Editing a nanobody against a MoaD/ThiS family protein

The target is a MoaD/ThiS family protein from the Asgard group: MKVTFSFKGSIFGQKEDLEFNFKEQTTVLEAFRLLIQEIPSLKPLIFEGENSLRSDILVMVNQTDVIAMGLLDSPLKEGQEITVLPLAHGGG

The starting nanobody, numbered sequentially along its chain, is: QVQLQESGGGLVQAGGSLRLSCAASGRTSRLKTMGWFRQAPGKEREFVATIGRSLLSRYYTDSVKGRFTISRDNAKNTVYLQMNSLKPDDTAVYYCAAGKTYIVETPKEDDYSYWGQGTQVTVSS

In silico complex, binder last:
Amino acid sequence: MKVTFSFKGSIFGQKEDLEFNFKEQTTVLEAFRLLIQEIPSLKPLIFEGENSLRSDILVMVNQTDVIAMGLLDSPLKEGQEITVLPLAHGGG
Amino acid sequence: QVQLQESGGGLVQAGGSLRLSCAASGRTSRLKTMGWFRQAPGKEREFVATIGRSLLSRYYTDSVKGRFTISRDNAKNTVYLQMNSLKPDDTAVYYCAAGKTYIVETPKEDDYSYWGQGTQVTVSS
């Protein structure tokens, strides 16, 4: 199952989209755990706890804010894009 | 714009060892995974092993686990396949493959964008 991370903002240090081939039924939260395993420098920028993402980022999947909608345990689908943006409070 | 060159294939007795190498050249900075596939006569090409850029992600097909070891030198853009305890069933053309996708499960051929020409491995009984 191919899924793409798209980071919007220089704070994340990612200059290009990152494509992953995840197991079927991989959830949004599990995908982020696998991401930080491959790119540990992203951990403090994305996670604030072991099972919680930072409140100063926006995570969009299929044009849905998955943090606000409580969808972190929802399975991903083939070809989806996970877009990560900083919220304005972070500024830099 | 990536070229892959395999080496180290040959003829070996059953129980023997070979080490395959694959050097990547060209625009290699985006390569996230490198690995090996093989094709035996009359069979479809099958996955053998792959390794991620972080070196933490290594995957093997079941039939080679414990006998084959994949490794990677990112500074040289080279992947290695150490093949121990070789069996006649390991006889195949071995292809190096490289891709821009992070692999977290058994990969498929379409996860790889670049392919080498192949190197023959023949294991005699």

All structures and binding outcomes here are computed predictions, and none comes from a laboratory measurement.

Trial 1. The edit D110→S, in the binder's CDR3, leaves predicted affinity about the same. The aspartate makes a backbone hydrogen bond to K2, on a target strand, whereas serine only grazes that lysine. The neighbouring binder residue D111 also loses its salt bridge to K2, at no apparent cost. The starting design is kept.

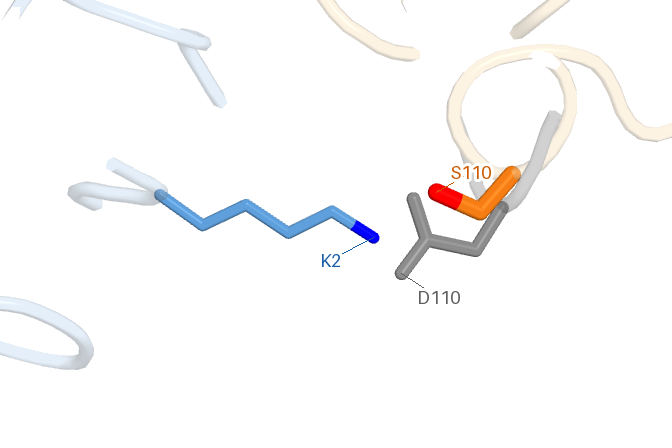
D110→S beside target K2, with the old side chain in gray, the new one in orange and the target in blue. Here and below, any dashes link polar atoms that lie close in one sampled model; the discussion ignores those that don't recur across predictions.

Trial 2. With R30→N in CDR1, predicted affinity holds steady. Arginine packs against the target's loop residue E16 and forms a salt bridge with it. Asparagine offers a hydrogen bond instead, while binder S54 gains packing against target E38. A neutral polar partner seems to serve E16 adequately, but the edit is not adopted.

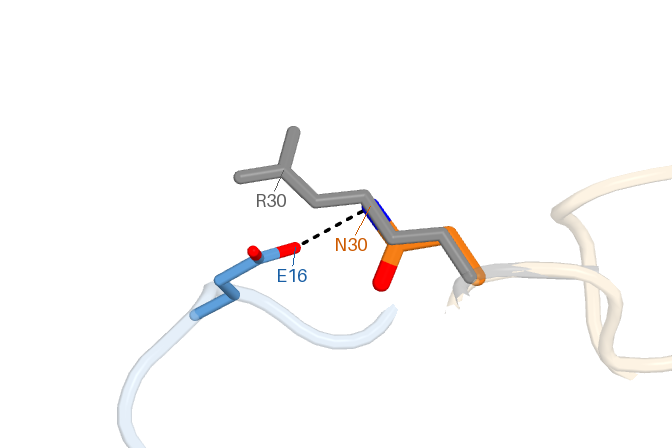
R30→N and the target's E16.

Trial 3. D110→N makes no real difference to predicted affinity. The amide is about the size of aspartate but lacks its charge, and the backbone hydrogen bond to target K2 fades to a glancing contact. Binder S54 again picks up packing on target E38. The aspartate stays.

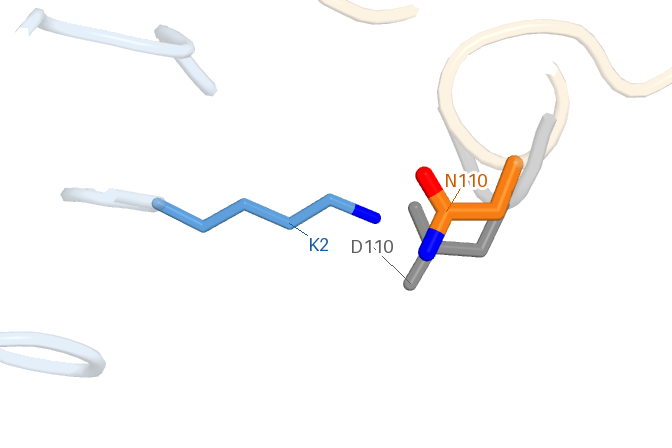
D110→N near target K2.

Trial 4. Predicted affinity falls with Y102→R in CDR3. The tyrosine packs against the target's L18, F20, E38 and I39, while its backbone hydrogen-bonds to the backbone of strand residues E19 and N21. With arginine, the model cannot place the binder with confidence. A flexible, charged side chain is probably a poor substitute for a ring on this largely hydrophobic patch, even with E38 nearby.

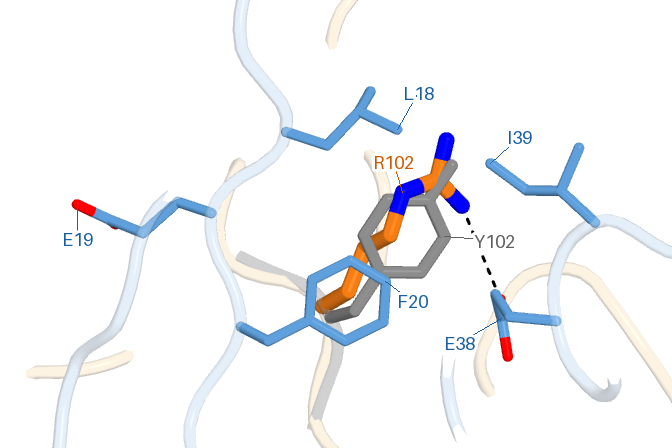
Y102→R among target L18, E19, F20, E38 and I39.

Trial 5. Next comes T101→Y, also in CDR3, and predicted affinity falls. Threonine hydrogen-bonds to target E19 and lies against the strand from E19 through F20 to N21. The tyrosine variant yields no reliable binding arrangement, so there are no new contacts to inspect. One possibility is that the large ring cannot fit so close to the strand.

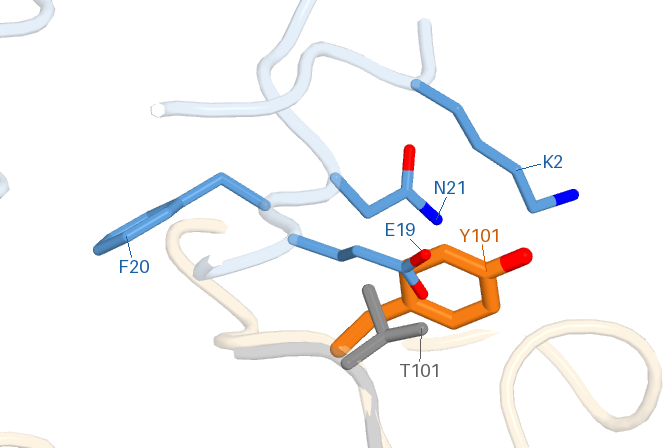
T101→Y with target K2, E19, F20 and N21.

Trial 6. T101→N also lowers predicted affinity. The complex again becomes uncertain, leaving no clear replacement for threonine's packing or its hydrogen bond to target E19. Asparagine is small and polar, so bulk alone cannot explain both results at this position. Threonine's particular shape may matter, since its branched side chain favors an extended backbone and holds a hydroxyl close to it.

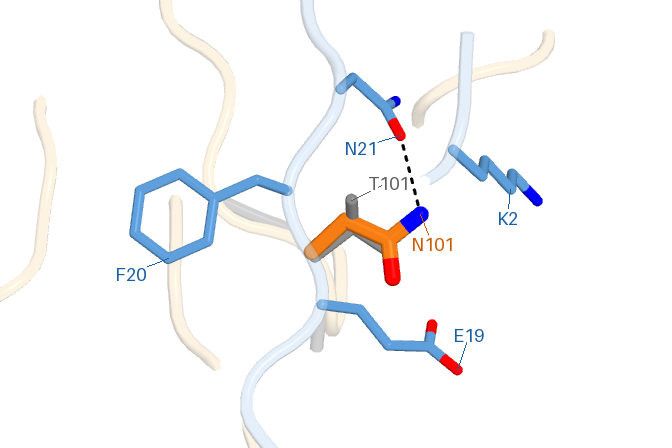
T101→N alongside target K2, E19, F20 and N21.

Trial 7. After D110→T, predicted affinity is essentially unchanged. Like serine and asparagine, threonine makes only faint contact with target K2 where aspartate had a backbone hydrogen bond. Together these edits suggest that position 110 accepts small polar residues and does not need a negative charge. The starting design is still the best design so far.

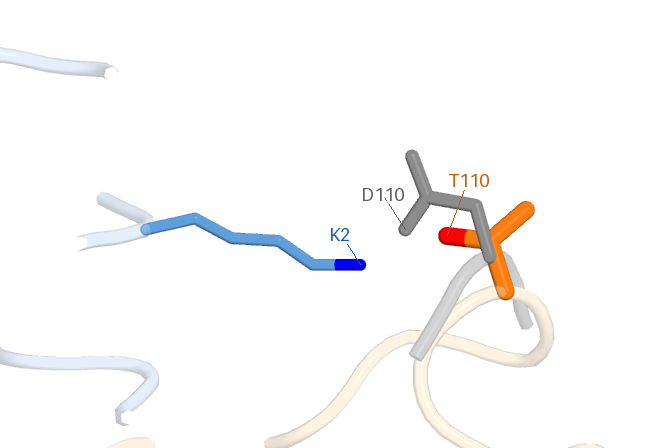
D110→T next to target K2.

Trial 8. Y102→K brings a fall in predicted affinity. As with arginine, no dependable placement emerges to replace the tyrosine's packing on target L18, F20, E38 and I39. The prospect of pairing a positive charge with E38 does not appear to make up for losing a broad aromatic surface.

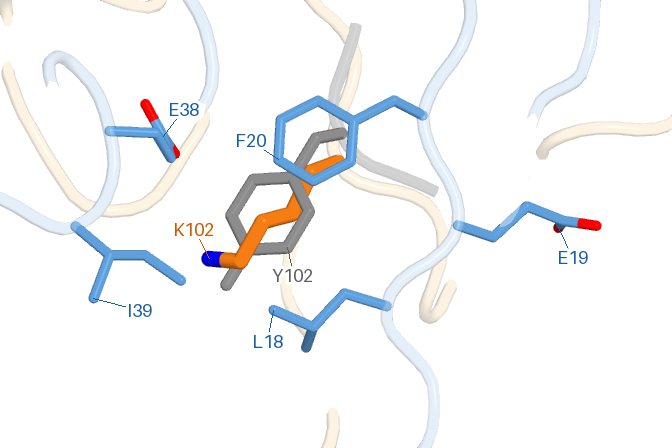
Y102→K amid target L18, E19, F20, E38 and I39.

Trial 9. With K32→R in CDR1, predicted affinity rises sharply. Both lysine and arginine form a salt bridge with target E16, and the new contacts appear in CDR3. There, binder I103 packs on target N21, and binder V104 gains packing on target F20 and a backbone hydrogen bond to N21. Arginine's longer reach and flat charged group may help seat CDR3 against the strand, although the contacts do not show how. This becomes the best design so far, and R32 is carried forward.

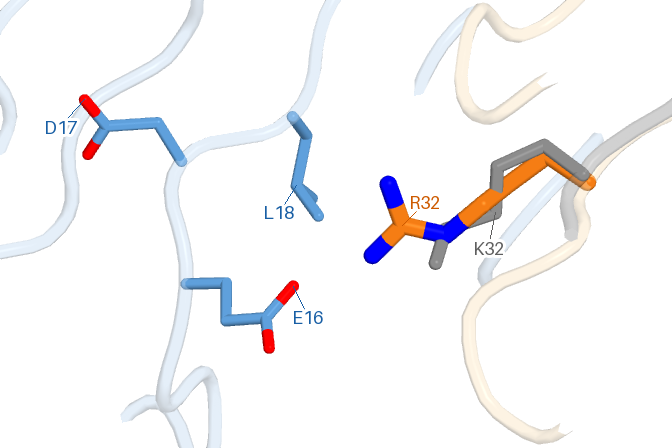
K32→R near target E16, D17 and L18.

Trial 10. Predicted affinity falls steeply with D111→G in CDR3. In the best design so far, this aspartate packs against target K2 and forms a salt bridge with it. Glycine removes the side chain, and the modelled complex is no longer trustworthy. The salt bridge vanished without penalty in trial 1, so it may be only part of the explanation. Glycine's flexibility could also loosen the loop.

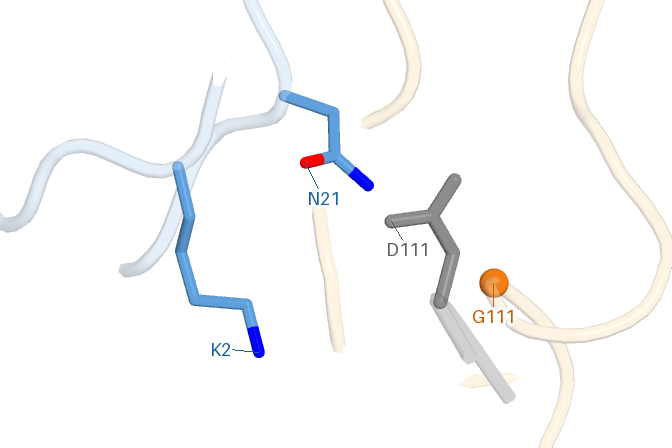
D111→G with target K2 and N21.

Trial 11. The CDR3 edit V104→M raises predicted affinity. Valine packs against the target's strand residues F20 and F22 and its helix residue L34. Methionine keeps these contacts and the backbone hydrogen bond to target N21, and it also reaches E38 on the helix. Binder E105 gains a hydrogen bond to the backbone of target M1. A longer, flexible hydrophobic side chain probably fills the space between strand and helix better. The best design so far now carries K32→R/V104→M.

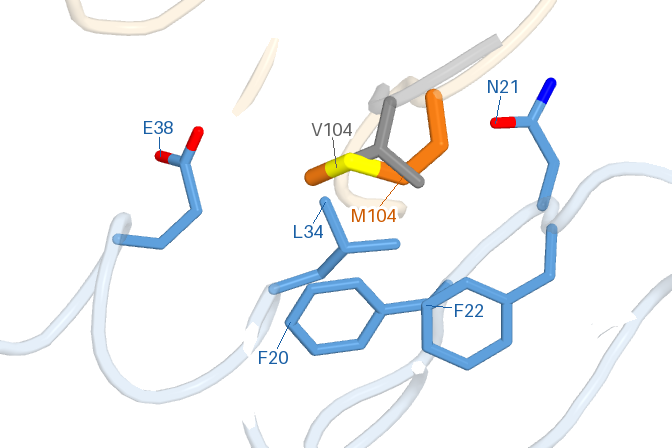
V104→M among target F20, N21, F22, L34 and E38.

Trial 12. When G52→S is made in CDR2, predicted affinity falls. The glycine has no consistent contact with the target, and serine merely brushes target E38. Meanwhile, binder I103 loses its packing on target N21, and binder M104 and E105 lose their backbone hydrogen bonds to it. Even a small side chain here seems to shift how CDR3 meets the strand, so glycine is kept.

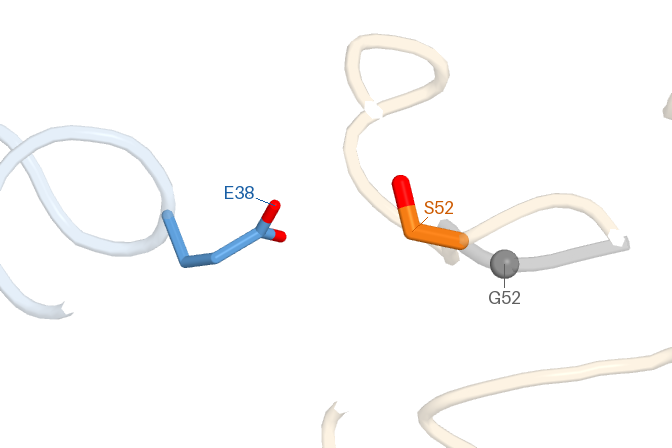
G52→S and the target's E38.

Trial 13. I103→L in CDR3 leaves predicted affinity about where it was. Leucine packs on target N21 just as isoleucine does, though binder D111 loses its hydrogen bond to that asparagine. The two side chains have the same size and different branching, and either seems able to cover this spot. Isoleucine remains.

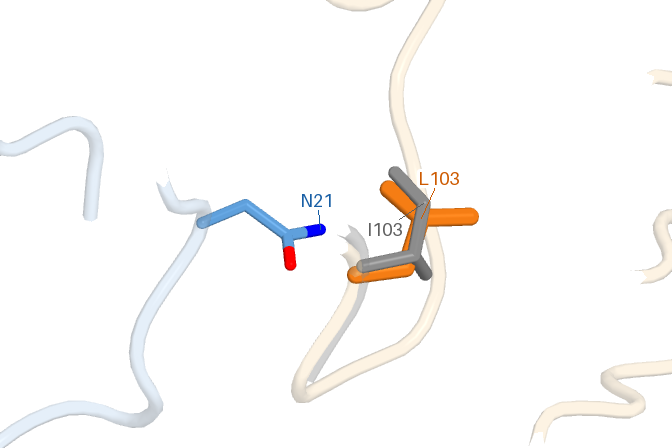
I103→L against target N21.

Trial 14. D111→K causes predicted affinity to fall. The aspartate's salt bridge with target K2 and hydrogen bond to target N21 give way to simple packing on N21. Binder I103 loses its packing on N21, and binder M104 and E105 lose their backbone hydrogen bonds to it. CDR2 gains contacts, with S54 packing on target E38, L56 packing on target Q37 and S57 hydrogen-bonding to Q37, but they do not compensate. Taken with the glycine result, this suggests that aspartate helps hold CDR3 in place, while lysine may also be repelled by K2.

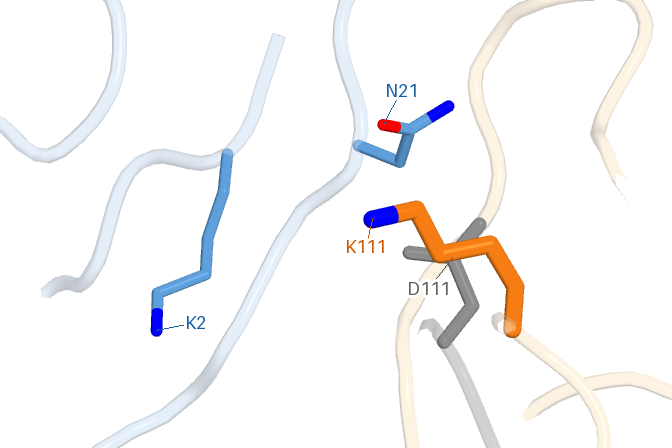
D111→K beside target K2 and N21.

Trial 15. Predicted affinity falls with I103→V. Valine is shorter by one carbon and hardly reaches target N21, on which isoleucine packs. Binder M104 and E105 lose their backbone hydrogen bonds to N21, and binder D110 loses its own to target K2, while binder L56 gains packing on target Q37. Since leucine is tolerated, side-chain size probably matters more here than branching.

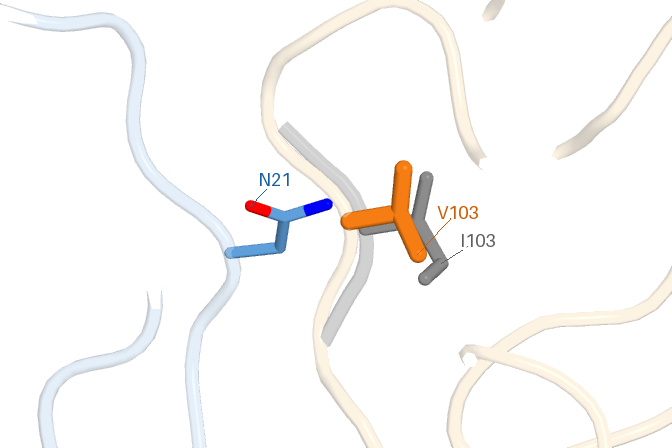
I103→V near target N21.

Trial 16. For T106→P in CDR3, the result is a fall in predicted affinity. Threonine and proline both make only marginal contact with target N21, so the contacts do not explain the drop. Proline restricts the backbone and lacks an amide hydrogen, which might disturb the shape of the loop.

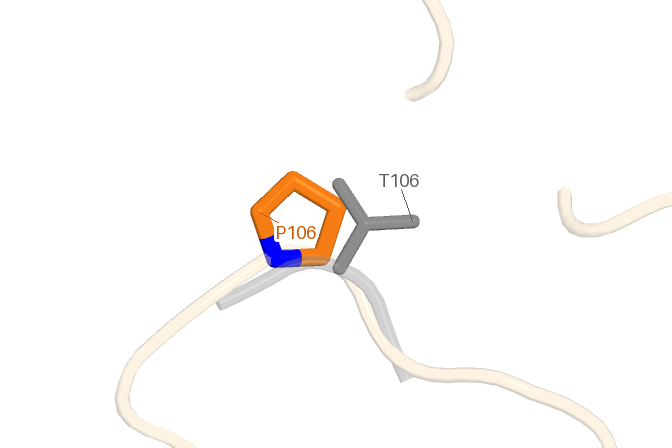
T106→P, with no target residue close enough to be drawn.

Trial 17. Y102→L produces a large fall in predicted affinity. Leucine preserves the backbone hydrogen bonds with target E19 and N21 and still packs on target F20, but it loses the tyrosine's contacts with target L18 and E38. Backbone pairing and a hydrophobic side chain therefore seem insufficient. Along with the arginine and lysine results, this points to a need for a broad ring that spans strand and helix.

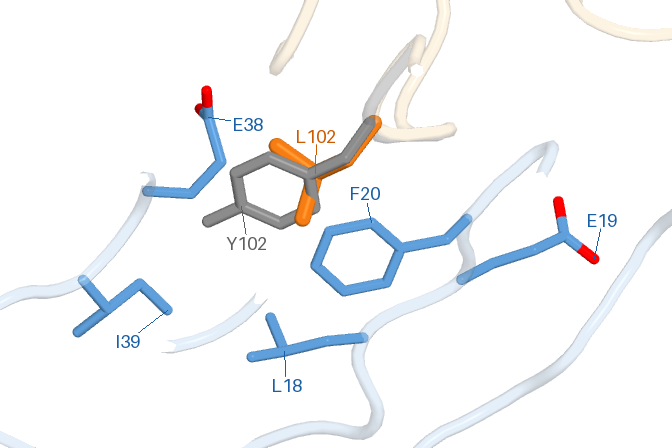
Y102→L with target L18, E19, F20, E38 and I39.

The best design overall carries K32→R/V104→M. Its interface is modelled with confidence, and its predicted affinity is far higher than that of the starting nanobody. Its sequence is: QVQLQESGGGLVQAGGSLRLSCAASGRTSRLRTMGWFRQAPGKEREFVATIGRSLLSRYYTDSVKGRFTISRDNAKNTVYLQMNSLKPDDTAVYYCAAGKTYIMETPKEDDYSYWGQGTQVTVSS

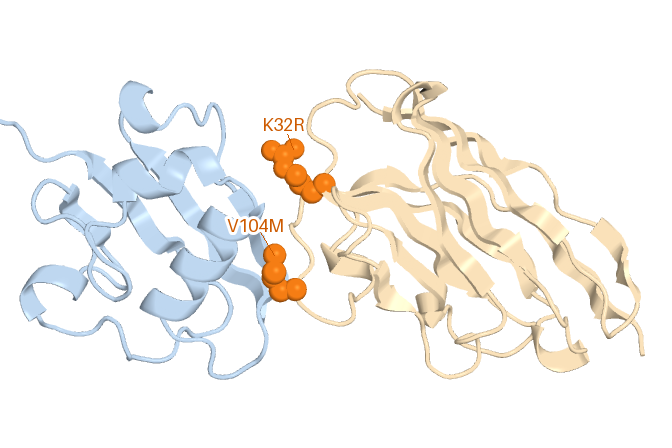
The whole final complex, with the target in pale blue, the binder in pale orange and the side chains changed by K32→R/V104→M as orange spheres.

The predictions favor a binder whose CDR3 lies along the target strand from L18 to F22, making backbone hydrogen bonds to E19 and N21. On the binder, they favor threonine at 101 against that strand, tyrosine at 102 across target L18, F20 and E38, and isoleucine or leucine at 103 over target N21. Position 104 does best with the long hydrophobic side chain of methionine, which reaches target F20, F22, L34 and E38. Binder E105 extends the interface to target M1 and K23, though no edit tests it.

Around this core, the predictions favor aspartate at binder position 111, facing target K2 and N21, and glycine at 52. Arginine is preferred to lysine at 32, perhaps indirectly, since its salt bridge to target E16 is not among the final design's main contacts. In the starting design, positions 30 and 110 tolerate the neutral polar residues tried.

The edits to avoid, by these predictions, are tyrosine or asparagine at 101, a positive residue or leucine at 102, valine at 103, proline at 106, glycine or lysine at 111, and serine at 52. Extra CDR2 contacts on the target do not appear to repay a weakened hold of CDR3 on the strand.